Designing a nanobody against 16 kDa phloem protein 1

The target is 16 kDa phloem protein 1 from Brassicaceae: MAVGILEVSLISGKGLKRSDFLGKIDPYVEIQYKGQTRKSSVAKEDGGRNPTWNDKLKWRAEFPGSGADYKLIVKVMDHDTFSSDDFIGEATVHVKELLEMGVEKGTAELRPTKYNIVDSDLSFVGELLIGVSYSLLQDRGMDGEQFGGWKHSQVD

The starting nanobody, numbered sequentially along its chain, is: QVQLVESGGGLVQAGGSLRLSCAASGLTFSDYANGWFRQAPGKEREFVAAILPSGNTYYADSVKGRFTISRDNSKNTQYLQMNSLKPEDTAVYYCAAVDESGSGYGGRYAYWGQGTQVTVSS

Backbone model:
Amino acid sequence: MAVGILEVSLISGKGLKRSDFLGKIDPYVEIQYKGQTRKSSVAKEDGGRNPTWNDKLKWRAEFPGSGADYKLIVKVMDHDTFSSDDFIGEATVHVKELLEMGVEKGTAELRPTKYNIVDSDLSFVGELLIGVSYSLLQDRGMDGEQFGGWKHSQVD
Amino acid sequence: QVQLVESGGGLVQAGGSLRLSCAASGLTFSDYANGWFRQAPGKEREFVAAILPSGNTYYADSVKGRFTISRDNSKNTQYLQMNSLKPEDTAVYYCAAVDESGSGYGGRYAYWGQGTQVTVSS
């Protein structure tokens, strides 16, 4: 078992929309990896359809980890101050090969790539530009086990 | 090369049940947004059900409570269990896999099966 840092660079979105909704959206992204969720900032520019976040989100990643599922579930949400936030769409980023290479070579990355966002009826509702990197921790000590806290998440 | 192969269609009496299967080669279903669509003669193709990589499922209002989409990752196969069938469910049913991975321009990249006929007699 190896331990490292999985870092997502959430750069931007393009063409985001809520199905059958023409008003402004305030998009942010929730990313889940193995049951742990991180949130981006909320974007408000240009009605929110073409946001720029430039956020970095981090997880402690074990490889082999629990279970066989090594994917980032990326949900785009529309923030509402006074009611429940609305789902815009979902994308998936597969990281198993990245982790395999990162453990073998100490680091690995997926360069920023466009990912399609799908709604509940499989319609495309925009795209995200996302990069991913992995850095193996040099010491297998216990000091990285609390990366879920604010001190270790390093969200920019 | 991606190939989606449907099976399980046929003729059934109203109130009956069918289970459609869609086996994939050349892709892994759990990595895609998957679903079923149907097209009756003279009508536009319509959405029936979806299962996303998150595992969340969604249904058209006309089938909600009667149809269940599922996926068996060990067999790389998705299923549509259709219960309480009605004559208006008569259509060709297509399975689909939607490619969310880095294709560049956000175009619609979907793989389709060739379809399987479901006929519900009154």

All structures and binding effects here are computed, and experiments would be needed to confirm them.

The first mutant combines G102D, Y105D and Y109F in CDR3, and computed binding goes down. Binder Asp102, like the glycine before it, only grazes the target near Lys114, and position 105 makes no lasting contact either way. Phe109 loses the tyrosine's faint contact with target Asn116. These small differences do not single out a cause, and the starting design remains the baseline.

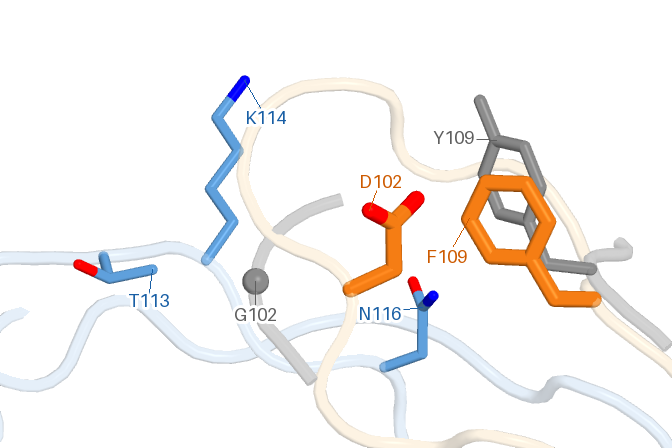
G102D and Y109F near target Thr113, Lys114 and Asn116, with old side chains gray, new ones orange and target residues blue. Dashes in these pictures mark polar contacts in a single prediction; the text counts only contacts that most of the models share.

The CDR3 replacement E100I is predicted to stabilize the complex greatly. Binder Glu100 lies against target Ala91 and Val118 and hydrogen-bonds to Thr92 and the Asn116 backbone. Ile100 keeps the nonpolar contacts and trades those bonds for a backbone-to-backbone bond with Thr92. A hydrophobic side chain probably suits this patch better than a carboxylate, which is costly to strip of water. This mutant becomes the baseline.

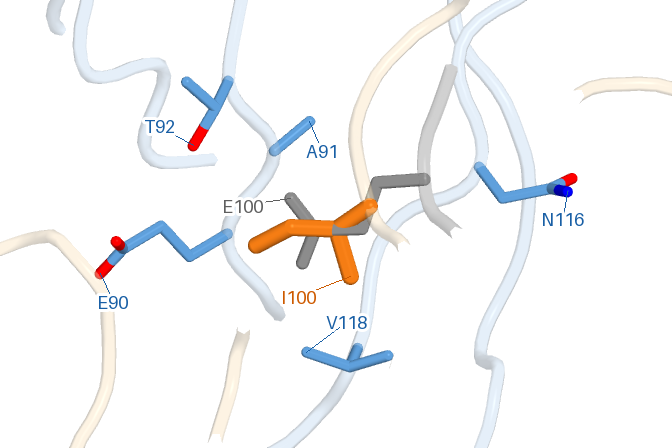
E100I among target Glu90, Ala91, Thr92, Asn116 and Val118.

With S103T, also in CDR3, computed binding is essentially unchanged. Binder Ser103 has no persistent partner, and threonine merely brushes target Thr113 and Lys114, apparently too lightly to matter. Serine stays.

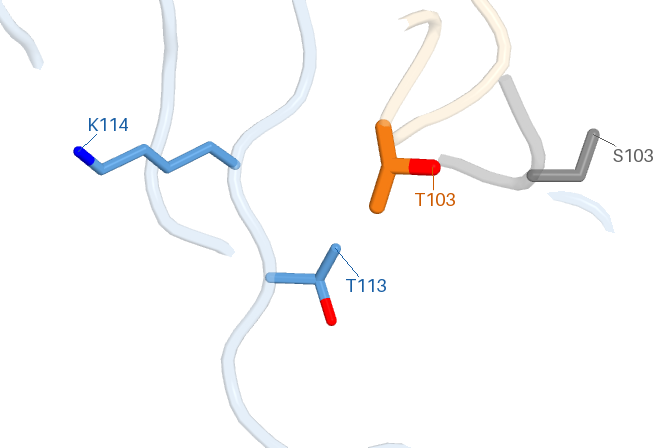
S103T beside target Thr113 and Lys114, with the old binder laid onto the new pose.

Computed binding goes down with D31T in CDR1. Binder Asp31 forms a salt bridge with target Lys71, although it also lies near the negative Asp69. Threonine keeps the contact with target His94 but loses the bridge, and the backbone hydrogen bond from binder Ser30 to Lys71 disappears too. The attraction to Lys71 seems to outweigh the nearby repulsion, and Asp31 is retained.

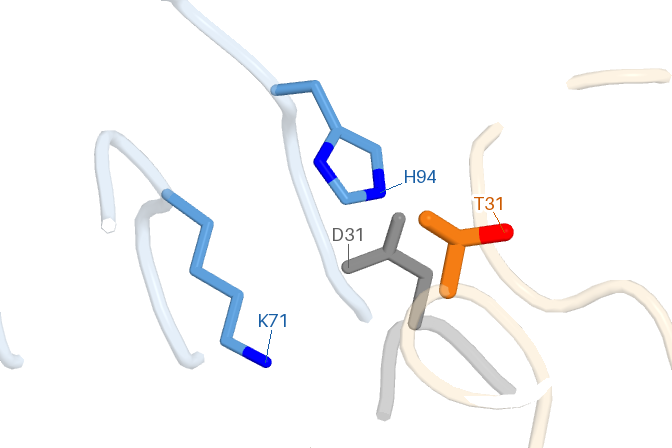
D31T with target Lys71 and His94.

S101H, in CDR3, is predicted to destabilize the complex. Binder Ser101 lightly touches target Thr92, His94 and Tyr115, whereas histidine rests against His94 and hydrogen-bonds to it. The added contacts do not explain the decline, and the replacement is dropped.

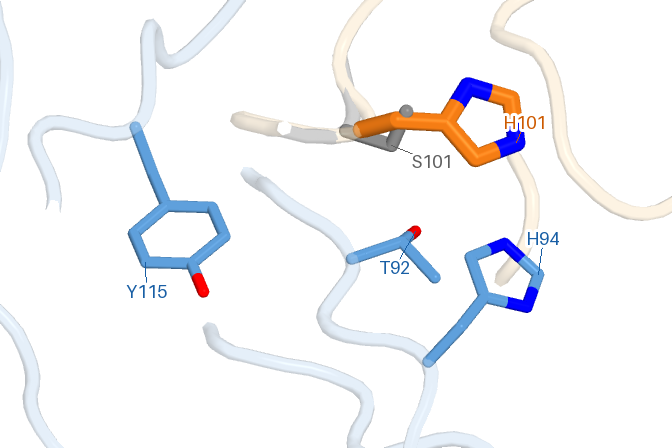
S101H near target Thr92, His94 and Tyr115.

Trying S101L at the same position also sends computed binding down. Leucine only skims target His94, and binder Ile100 loses its backbone bond to target Thr92. Since both a polar and a nonpolar larger residue fare worse, a small side chain may let this stretch of the loop sit best. Ser101 stays.

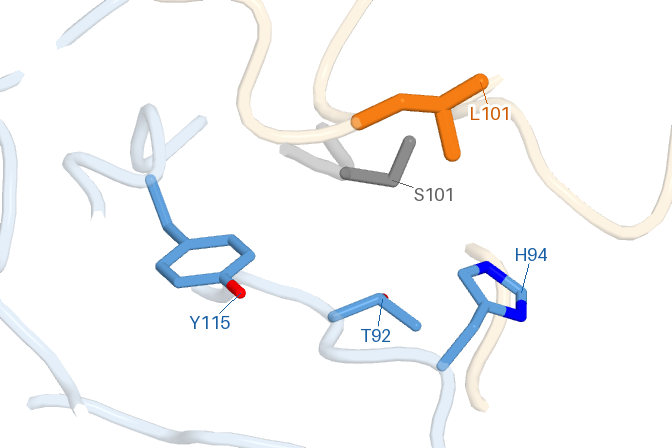
S101L near target Thr92, His94 and Tyr115.

In CDR2, L52D makes computed binding fall sharply. Binder Leu52 lies against target Glu90, but the mutant cannot be placed reliably, so its contacts are unknown. Aspartate would remove nonpolar surface and bring a negative charge toward Glu90, a plausible double penalty. The baseline keeps leucine.

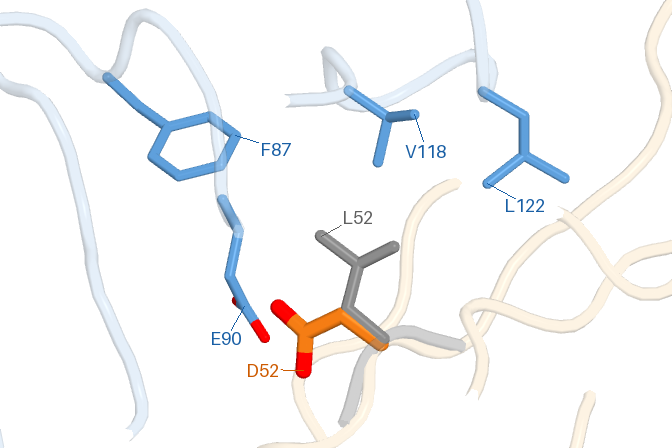
L52D laid onto the earlier design's pose, with target Phe87, Glu90, Val118 and Leu122.

The CDR2 replacement Y58F leaves computed binding about level. Both rings contact target Ser120. Phenylalanine also reaches target Phe87, and binder Ile100 gains contact with target Glu90, without a net benefit. The tyrosine hydroxyl appears dispensable, but the baseline is unchanged.

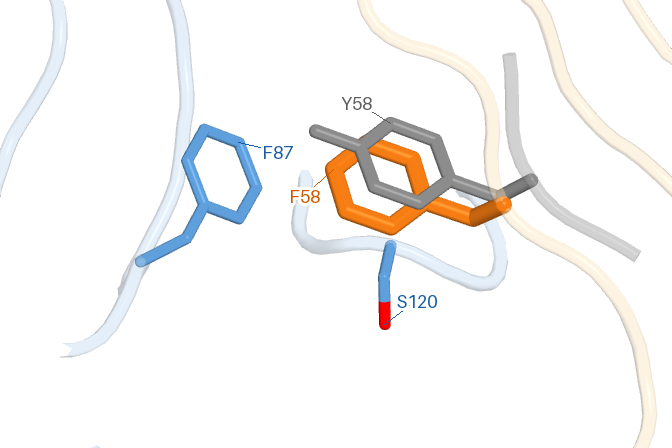
Y58F with target Phe87 and Ser120.

I100R is predicted to destabilize the complex severely. Binder Arg100 contacts and hydrogen-bonds to target His94, abandoning isoleucine's contacts with Ala91 and Val118 and its backbone bond to Thr92. With glutamate and arginine both inferior to isoleucine, this site seems to prefer a nonpolar group to either charge. Ile100 is kept.

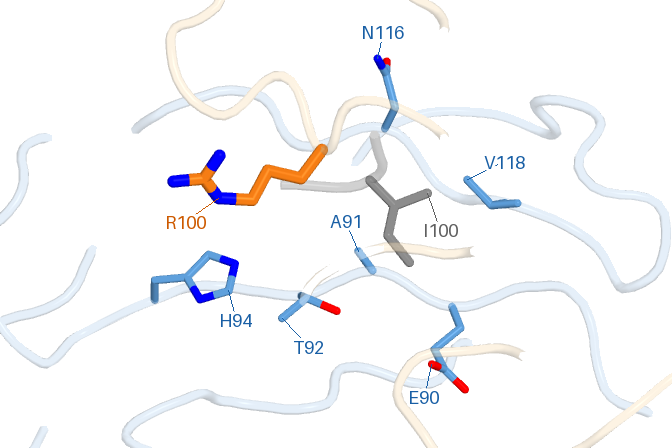
I100R among target Glu90, Ala91, Thr92, His94, Asn116 and Val118.

When S54G in CDR2 joins I100Y and S101D, computed binding goes far down. No dependable binding arrangement emerges. In the baseline, binder Ser54 hydrogen-bonds to target Glu90 through both backbone and side chain, and glycine lacks that hydroxyl. Tyrosine may be too bulky for the Ile100 site, and aspartate adds size and charge at 101. Any of these could contribute, and none is adopted.

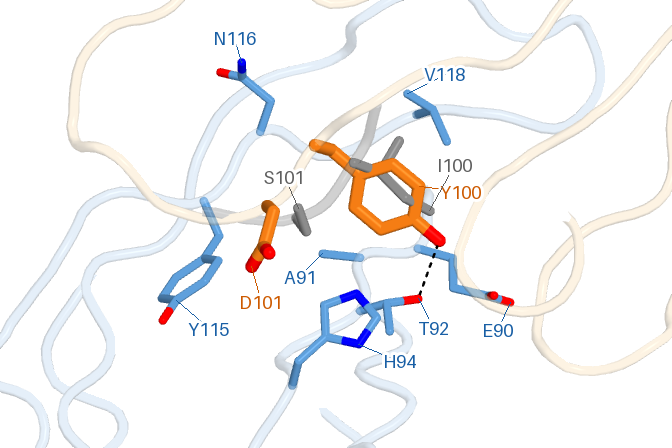
I100Y and S101D near target Ala91, Thr92, His94, Tyr115 and Val118.

A mutant carrying N34Y in CDR1, S54K and Y105K is predicted to destabilize the complex strongly. Its position on the target is uncertain. Binder Asn34, which just reaches target Leu122, becomes a large ring, while Tyr105 has no regular contact to lose. Lysine at 54 might in principle pair with target Glu90, but it removes serine's short hydrogen-bonding group. The effects cannot be separated, and the baseline stands.

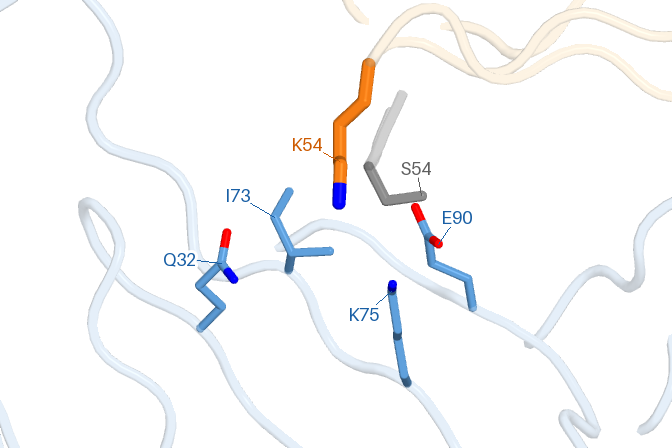
S54K near target Gln32, Ile73, Lys75 and Glu90.

Computed binding drops steeply with S54R, Y58E and Y105W together. The model again finds no trustworthy placement. The binder loses the Ser54 hydroxyl that bonds to target Glu90 and the Tyr58 ring that meets target Ser120. Every mutant lacking Ser54 has fared badly, which hints at its value, but each carries other replacements. This one is also set aside.

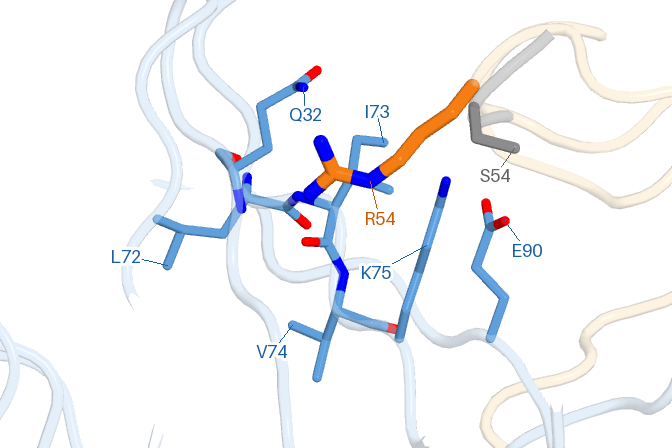
S54R laid onto the earlier design's pose, near target Gln32, Ile73, Lys75 and Glu90.

For A33S in CDR1, the prediction is a large destabilization of the complex. Alanine and serine both make only glancing contact with target Val118 and Leu122. Elsewhere, binder Ile100 now leans on target Thr92 but loses its backbone bond to it, and binder Asp31 is no longer close to target Asp69. A hydroxyl beside nonpolar residues may shift the loops, although the contacts hardly account for so large an effect. Ala33 stays.

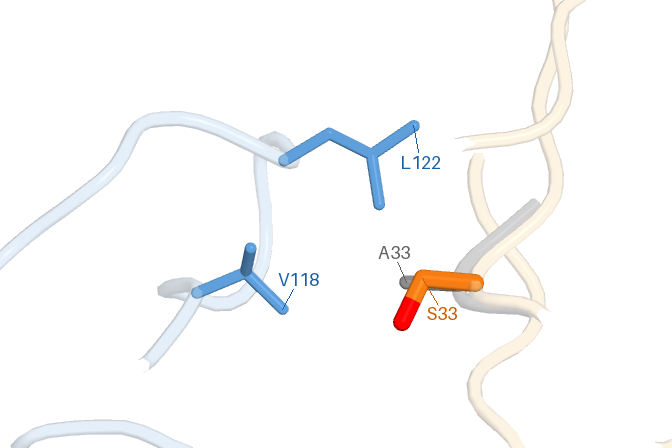
A33S beside target Val118 and Leu122.

Combining I100E, Y105F and Y109F brings computed binding a long way down. Binder Glu100 still contacts target Ala91 and Val118, but it sits near the like-charged Glu90 and lacks the backbone bond to Thr92. Phe109 loses the contacts that tyrosine makes with target Asn116 and Phe124 in this baseline, and position 105 stays disengaged. Undoing E100I, whose benefit was seen alone, probably explains much of the loss. The mutant is discarded.

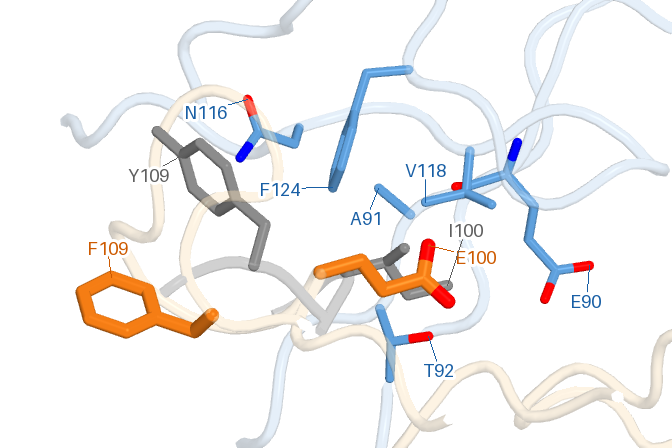
I100E and Y109F with target Glu90, Ala91, Thr92, Asn116, Val118 and Phe124.

Y105R alone is predicted to have little effect on the stability of the complex. Where tyrosine has no settled contact, arginine comes near the positive target Lys114, and binder Ile100 picks up contact with target Glu90. Position 105 seems peripheral enough to tolerate this charge. Tyrosine remains in the baseline.

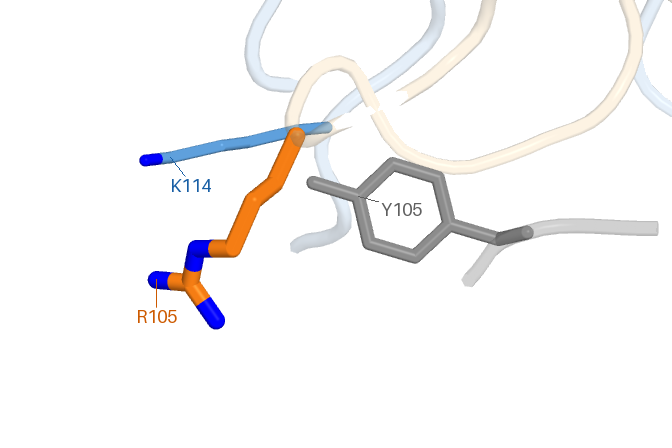
Y105R near target Lys114, with the old binder laid onto the new pose.

Computed binding goes up with P53V in CDR2. Binder Pro53 only grazes target Lys71, Ile73, Glu90 and Thr92. Valine settles against Lys71 and makes a backbone hydrogen bond to Glu90, which binder Ile100 now also contacts. Proline has no backbone NH to donate, so freeing that group likely contributes. This mutant is the new baseline.

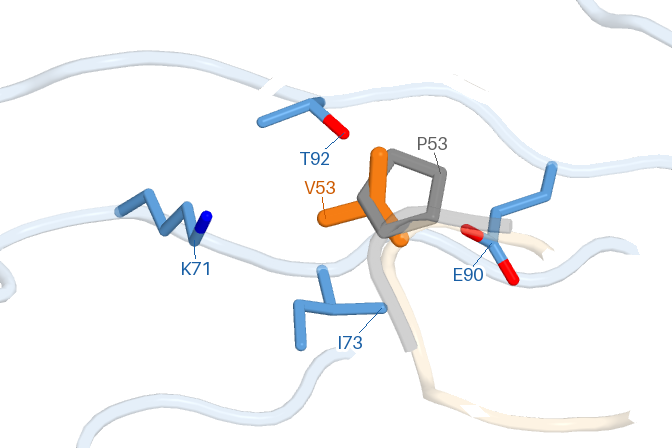
P53V with target Lys71, Ile73, Glu90 and Thr92.

Together, L52F, G102S and Y109K are predicted to stabilize the complex. Binder Phe52 keeps leucine's contacts with target Phe87 and Glu90 and extends to Val118, Ser120 and Leu122. Ser102 hydrogen-bonds to target Asn116 through backbone and side chain, where glycine made only passing contact. Lys109 just brushes target Phe124, replacing a tyrosine that has no stable contact in the Val53 baseline. Binder Phe47, Val53 and Val98 also gain contacts with target Leu122, Thr92 and Val118, respectively. Broader packing and new hydrogen bonds could both help, but no replacement is isolated. All three are carried forward.

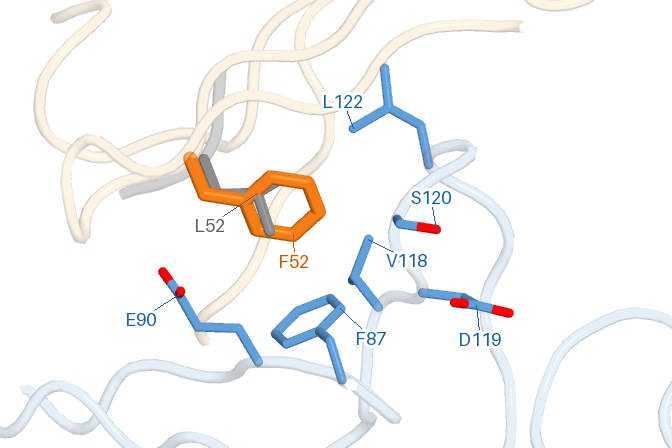
L52F among target Phe87, Glu90, Val118, Asp119, Ser120 and Leu122.

The best design thus carries L52F, P53V, E100I, G102S and Y109K. Its interface is confidently modelled, and its computed binding is far above that of the start.

Its sequence is: QVQLVESGGGLVQAGGSLRLSCAASGLTFSDYANGWFRQAPGKEREFVAAIFVSGNTYYADSVKGRFTISRDNSKNTQYLQMNSLKPEDTAVYYCAAVDISSSGYGGRKAYWGQGTQVTVSS

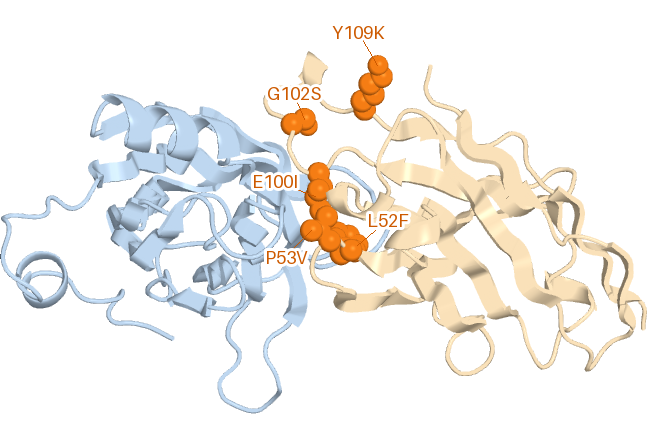
The final complex, with the target pale blue, the binder pale orange and side chains that differ from the start shown as orange spheres.

For this target, the predictions favor nonpolar cover over Ala91, Val118, Leu122 and Phe124. Isoleucine at binder position 100 has the clearest support, joined in the model by Val98, Phe52, Ala50 and the framework residues Phe37 and Phe47. An aromatic ring at binder position 58, either tyrosine or phenylalanine, fits beside target Phe87 and Ser120.

Around this core, the predictions favor well-placed polar partners: binder Asp31 for target Lys71, the Val53 backbone and Ser54 for target Glu90, and the Ile100 backbone for target Thr92. Binder Ser102, Gly104 and Arg108 hydrogen-bond to target Asn116, though their separate contributions are untested. Binder positions 103 and 105 appear to offer little. The changes to avoid, on these predictions, are a charge at binder position 100, aspartate at 52, a hydroxyl at 33, a bulky residue at 101 and loss of the aspartate at 31.